# A minibinder against a GyrI-like small molecule binding domain-containing protein

The target was a GyrI-like small molecule binding domain-containing protein from Myxococcota.

Target sequence, possibly one domain of the protein: MPMADEITQQHLQRARVRGAPSTIPGAAGLVGTYDYEEVQRPTRRALSVDLGHDFTMSELRAARDKLAQHAAKQKLEVLEQALIVLHADPMEDPPHEWTWTLVLPVSGRARADEDAGISVTRIRGGAYIETLTTKGFKDLYNLYTYVLGRLLPSHKQMLTRPEIYHRVVDGLENDNPGKCSVAVFVPFYLTLRAPTKLVTREEMG

Starting binder sequence: MEVSREGNFTIVRIEKEGFRFVFRVMKKDGYFYVDGELVTDPYDLTEEESQEALAIDIELTEKIMEQLVEIALQ

Predicted starting complex, target first:
Amino acid sequence: MPMADEITQQHLQRARVRGAPSTIPGAAGLVGTYDYEEVQRPTRRALSVDLGHDFTMSELRAARDKLAQHAAKQKLEVLEQALIVLHADPMEDPPHEWTWTLVLPVSGRARADEDAGISVTRIRGGAYIETLTTKGFKDLYNLYTYVLGRLLPSHKQMLTRPEIYHRVVDGLENDNPGKCSVAVFVPFYLTLRAPTKLVTREEMG
Amino acid sequence: MEVSREGNFTIVRIEKEGFRFVFRVMKKDGYFYVDGELVTDPYDLTEEESQEALAIDIELTEKIMEQLVEIALQ
């Protein structure tokens, strides 16, 4: 089974996490299939900071520290680890248009600080596919291809909005973005089959 | 409950137990697609209230799906 070798990714120790499309055509879900779970997430308020079109792991950690310090100054309760948000549909949008933010879920009366580049936003609740890669950020395009290109369509579902959430569950302190584990949350429509019949036989029209 | 149209979507606005929701509903290829959004300002919500609103969102989604089936069967 040809999996991306973590060693191949290590020569780019200062590599930026970016939305470059995989040079491998959207691999059918057979390669890099991922365990997943459907989860429901509540709507939450968050402090937010832009990461731009790409970022290093060092920049990600700096953003995390900045948000944590700001939450502490405001005496906010931090509800969970910060999430990285991709603002794109990776199957439709060209990678140079992808942007990222880091959001810290909080409880309390959060306030923006424009001089610090901190805004207040909402993490939209609802249904998500939760899945995980242990091969770092470089593996995300394969993961998106599986979820958006195979999993959701096979269940007659689709992405609701271009906001895909990520949590670095291990390896955040490593400068190599290929040496981490990333949980991914993909929002999707709930669906049901529409009836196709009954009324037609009696409607005459 | 307020119902309107926005492009290919039917928009259903519901308030329940002090929470306001907007549901976007689309019919495509023999399926209904439903996505609910809590639009009550989360500035005013505790974590417990956010969890309660999620439960209500799920309940309302199911009721909307039932209504869609009833309408289509008429």

Nothing here was measured experimentally; all structures and binding effects are computational predictions.

## The binder's fourth strand and the following loop

The first design changed L to F at position 38, on the binder's fourth strand, and P to G at position 42, in the following loop. It greatly underperformed the start in silico. Binder L38 had rested against target T43 and made a backbone hydrogen bond to target R122, while the proline lay against target R45 and R122. The mutant could not be placed reliably. Crowding by the ring or a more flexible loop might have been responsible.

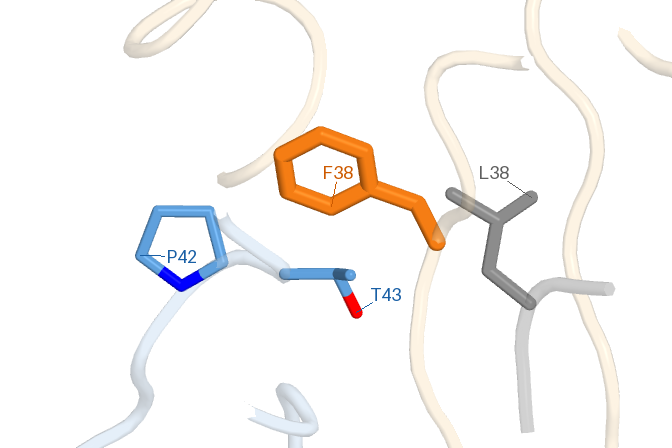
L to F at position 38 near target P42 and T43, with the old side chain gray, the new one orange and target residues blue. These views use one predicted model apiece and draw its polar contacts as dashes; the discussion ignores those that don't recur across predictions.

Changing F to Y at position 32 and D to E at position 44 left the modelled interface about as good as before, so neither mutation was kept. On the strand, binder Y32 preserved the backbone hydrogen bond with target L192 and the packing against L192 and A194. In the loop, binder E44 still formed a salt bridge with target R109, although binder Y43 lost contact with target R45. Conserving the ring and the charge apparently sufficed.

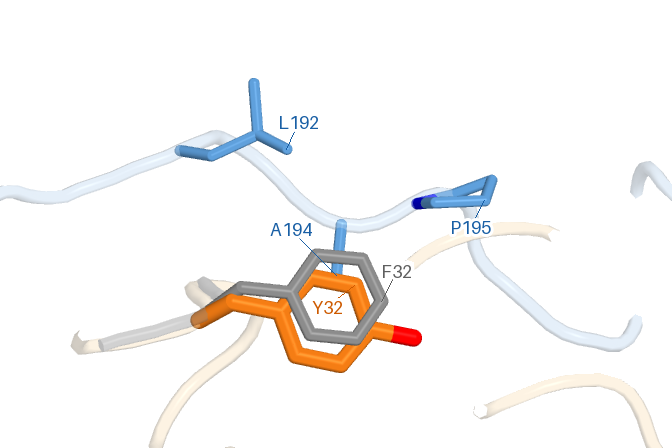
F to Y at position 32, with target L192, A194 and P195.

Next came E to Y at position 37, on the strand, and E to R at position 47, on the helix, a pair predicted to destabilize the complex. Binder Y37 still touched target R124 but gave up the salt bridges to R122 and R124. Binder R47 reached target E77 and L79, yet put a positive charge beside target R44, the old glutamate's partner. Removing two acids from these arginines probably outweighed the gains, which included hydrogen bonds elsewhere to target K156 and S107.

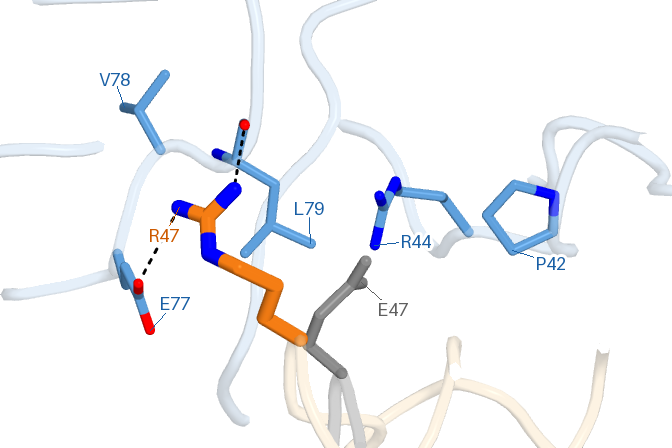
E to R at position 47, with target R44, E77 and L79.

The design with D to L at position 35 and L to I at position 54 underperformed the start by a wide margin in silico. On the strand, binder D35 had formed salt bridges with target R124 and R161 and touched T160 and Y189. On the helix, binder L54 had fitted against target Q40, R41 and P42. No dependable binding arrangement emerged. Leucine may have suited the charged surroundings poorly, or the β-branched isoleucine may have spoiled the helix's fit.

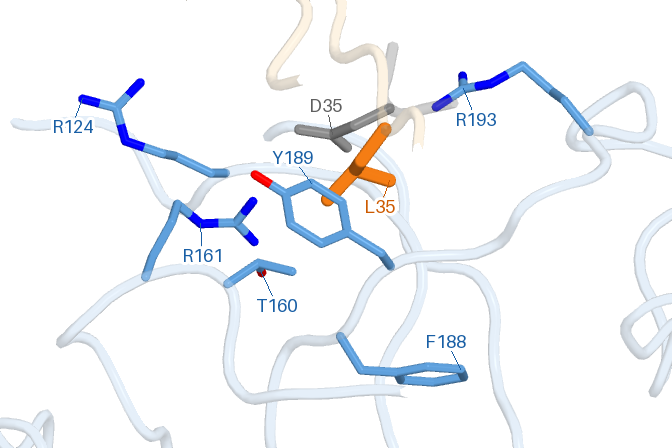
D to L at position 35, with target R124, T160, R161 and Y189.

## The helix alongside the strand and loop

Another design combined Y to E at position 43, Q to E at position 51, L to Q at position 54 and L to R at position 73. The modelled interface deteriorated sharply. In the loop, binder E43 replaced a hydrogen bond to target R109 with a salt bridge and added a backbone hydrogen bond with target G108.

Along the helix, however, binder E51 let go of target P42, binder Q54 retained only target Q40, and binder R73 left target P195 and merely grazed L198. Binder Y31 also lost its hydrogen bond to target R193. The likeliest reading was that a more polar helix face sacrificed too much packing.

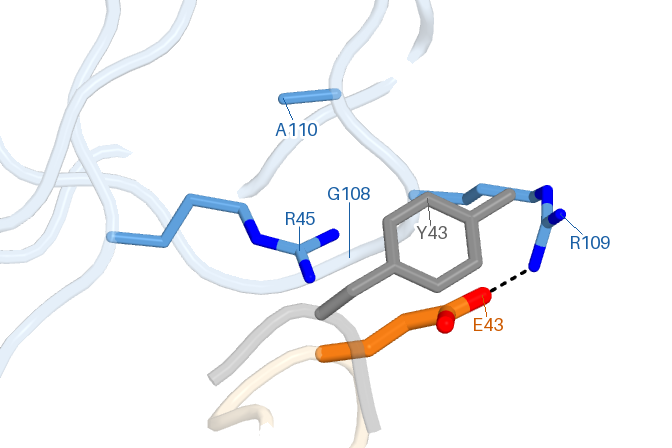
Y to E at position 43, with target R45, G108 and R109.

Together, D to S at position 35, P to R at position 42, V to A at position 69 and L to M at position 73 were predicted to destabilize the complex severely. Binder V69 and L73, late in the helix, had covered target L192 and P195 respectively, but the new model was too uncertain to show what replaced those contacts. Alanine offered less hydrophobic surface, and the loop's new arginine may have been repelled by target R45 and R122.

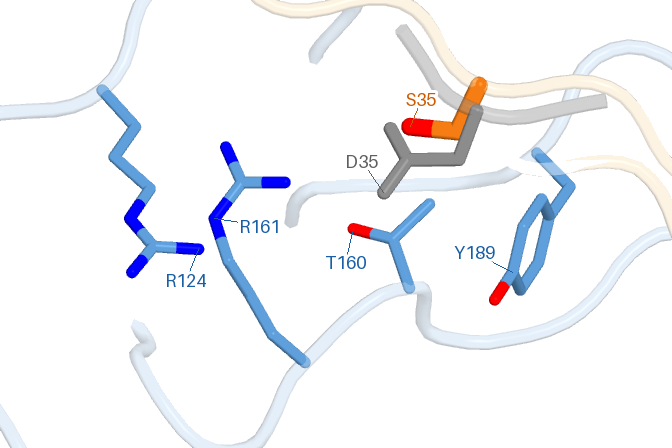
D to S at position 35, with target R124, T160, R161 and Y189.

With D to N at position 35, P to D at position 42, D to M at position 57 and L to R at position 73, the binder fell far short of the start in silico. Its position on the target was again unresolved. Binder D57, on the helix, had made no lasting target contact, whereas the other three residues all had, so the damage could not be assigned to one mutation.

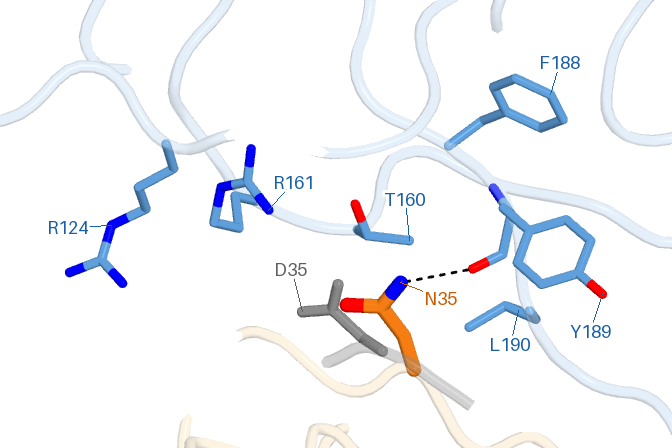
D to N at position 35, with target R124, R161, Y189 and L190.

A design pairing D to N at position 35 with Q to L at position 67 outperformed the start in silico. Binder N35 lost both salt bridges but stayed against target T160 and Y189, while binder Y33 gained packing with target K156 and a hydrogen bond to its backbone. Helix position 67 had no stable target contact before or after. The contacts did not settle which mutation helped, but position 35 evidently needed no charge, and the preceding failure probably arose from the other three mutations. This became the best design so far, and both mutations were carried forward.

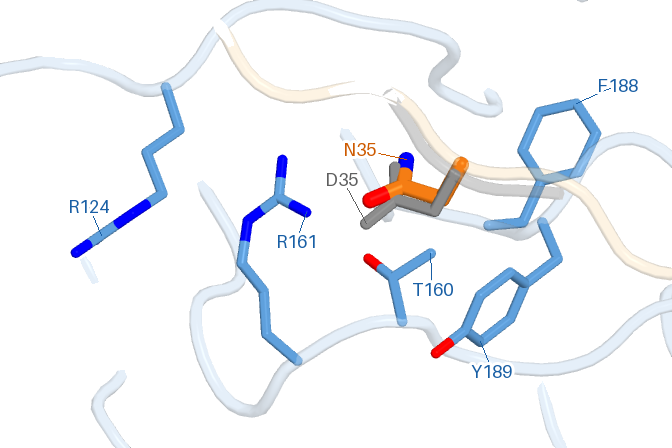
D to N at position 35, with target R124, T160, R161 and Y189.

## Aromatic and aliphatic contacts

On that background, Y to F at position 43 and V to I at position 69 made the modelled interface deteriorate markedly. Binder residue 43 kept a backbone hydrogen bond to target R45, but its packing shifted from R45 to R109. Binder I69 touched target L192 as well as P195, while binder E37 lost its salt bridge to target R122. That loss may have contributed, though such modest shifts hardly explained so large a decline.

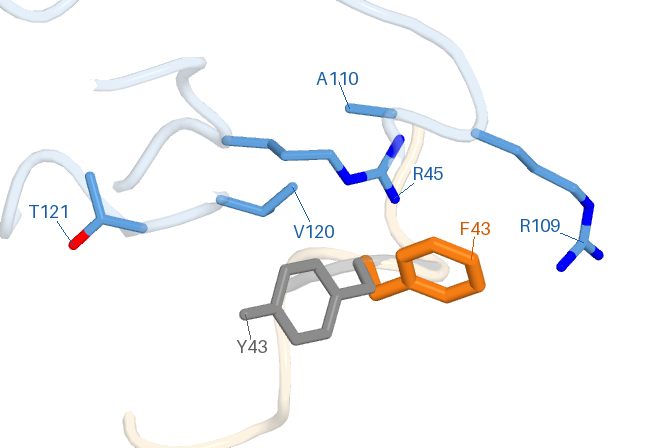
Y to F at position 43, with target R45 and R109.

The next design carried F to K at position 32, E to Y at position 37, L to A at position 38 and D to S at position 44. In silico it greatly underperformed the best design so far, and no trustworthy complex was obtained. Binder D44 had only brushed target R45 in this background, so suspicion fell on the strand. There the mutations removed the ring against target L192 and A194, the acid between target R122 and R124, and most of the side chain against target T43.

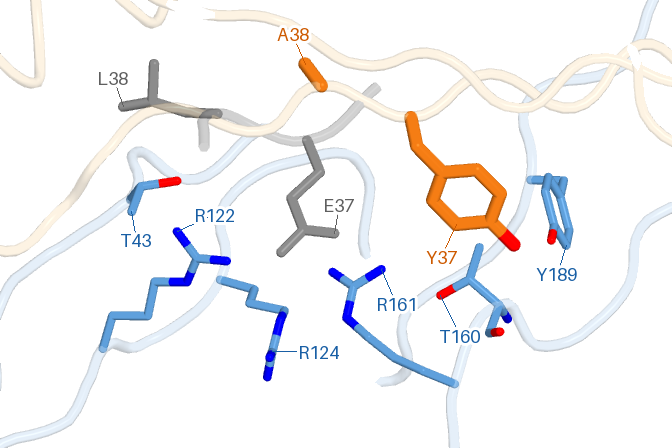
E to Y at position 37 and L to A at position 38, overlaid on the earlier design's pose, with target T43, R122 and R124.

Combining R to W at position 24, L to A at position 38, T to E at position 40 and Y to Q at position 43 was predicted to be strongly destabilizing. Binder R24, on the third strand, had only skimmed target Y189, and binder T40, in the loop, had no consistent partner. Lost packing against target T43 and R45 was a plausible cause, but the mutant's placement was too doubtful to confirm it.

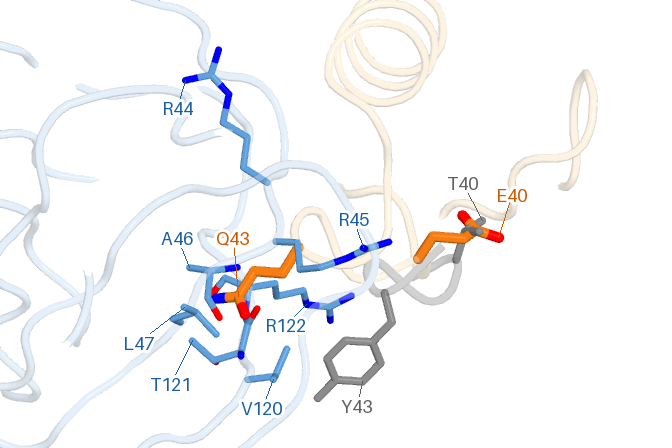
Y to Q at position 43 and T to E at position 40, overlaid on the earlier design's pose, with target R44, R45 and R122.

After F to R at position 32 and P to A at position 42, the modelled interface deteriorated drastically, leaving no well-defined binding mode. The binder's proline had leaned on target R122 and made a backbone hydrogen bond to target R45. Arginine at position 32, like lysine, was probably a poor substitute for a ring on the nonpolar patch of target L192 and A194, although neither was tested alone.

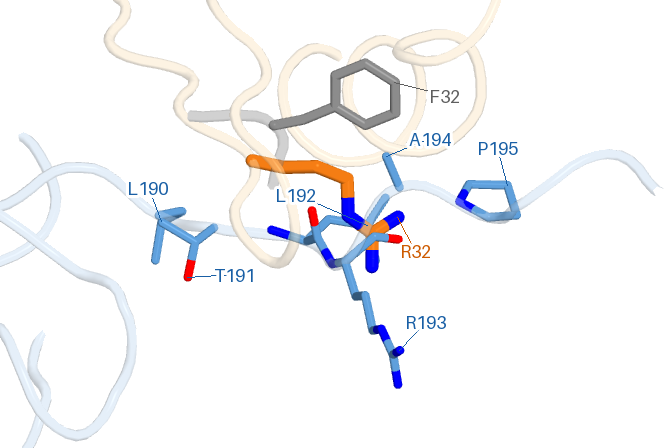
F to R at position 32, overlaid on the earlier design's pose, with target L192, R193 and A194.

Introducing L to F at position 38 and L to F at position 54 gave a design that underperformed heavily in silico. The two leucines had lain along one stretch of the target, Q40 to T43. The new contacts could not be read with confidence, but there may have been too little room for rigid rings.

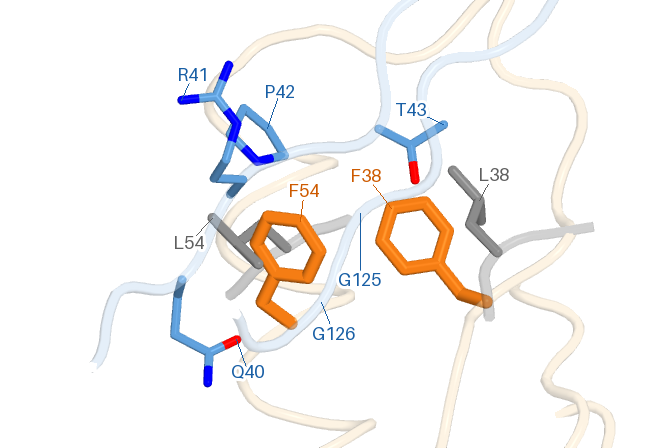
L to F at positions 54 and 38, with target Q40, R41, P42 and T43.

## Around target R44, R45 and R109

Two helix mutations, E to D at position 47 and I to L at position 71, were predicted to destabilize the complex substantially. Binder D47 kept the salt bridge to target R44, position 71 had no regular target contact with either side chain, and binder Y31 gained packing against target L192. The contacts did not account for the result.

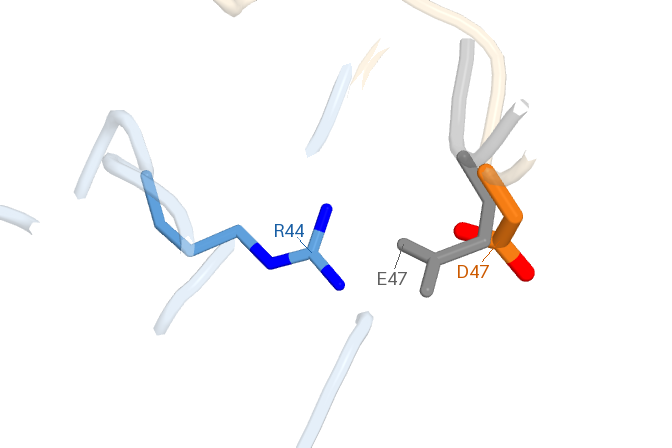
E to D at position 47 beside target R44, with the old binder overlaid on the new pose.

A design with K to R at position 28, Y to E at position 43, D to N at position 57 and E to A at position 70 outperformed the best design so far in silico, and all four mutations were kept. Where the tyrosine had lain against target R45, binder E43 packed against target R109 and formed a salt bridge with it. Binder R28, on the third strand, just reached target M158, and helix positions 57 and 70 still lacked persistent target contacts. The salt bridge was an attractive explanation, but it was never isolated, and it had not rescued the earlier design with the more polar helix face.

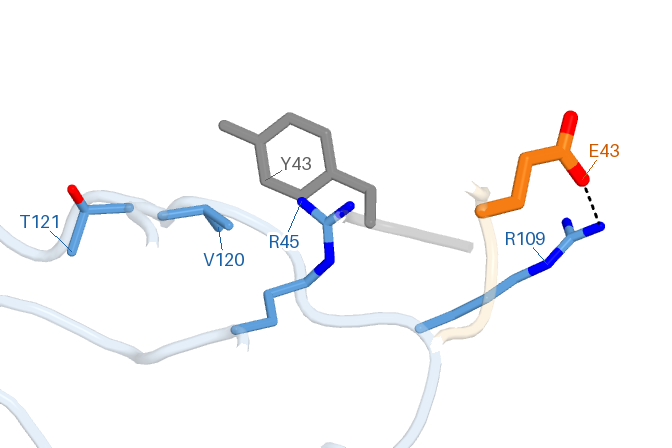
Y to E at position 43, with target R45, R109, V120 and T121.

## The whole interface

That design was the best overall and far outperformed the start in silico. It carried R28, N35, E43, N57, L67 and A70, and its interface was predicted with confidence.

Final binder sequence: MEVSREGNFTIVRIEKEGFRFVFRVMKRDGYFYVNGELVTDPEDLTEEESQEALAINIELTEKIMELLVAIALQ

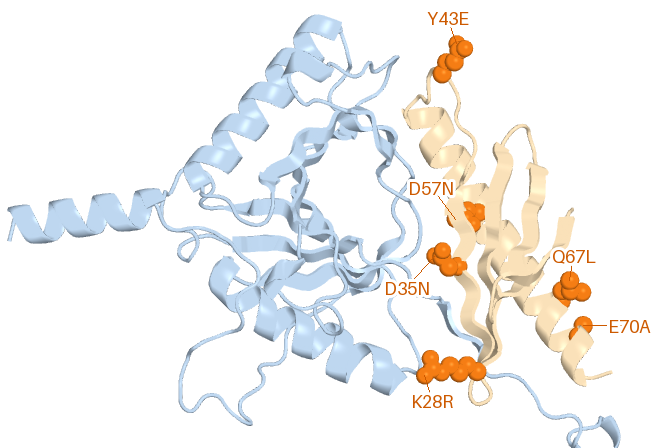
The final complex, with the target pale blue, the binder pale orange and side chains that differ from the start as orange spheres.

The predictions favored a binder whose residues 30, 32 and 34 paired backbone to backbone with target A194, L192 and L190. Aromatic side chains at binder positions 31 to 33 covered this region, with either F or Y at 32, and a neutral asparagine served at 35. Glutamates at binder positions 37, 43 and 47 met target R124, R109 and R44 respectively. Binder L38 and L54 fitted along target Q40 to T43, while binder M65, V69, A72 and L73 gave target L190, L192 and P195 a nonpolar partner.

The predictions disfavored designs that replaced binder L38, P42 or L54, put a positive charge at 32, 47 or 73, removed the acid at 37, shortened it at 47, or resized V69. Because mutations always came in groups, these warnings were firmest for positions 38, 42 and 54, where several different replacements each accompanied a large predicted loss.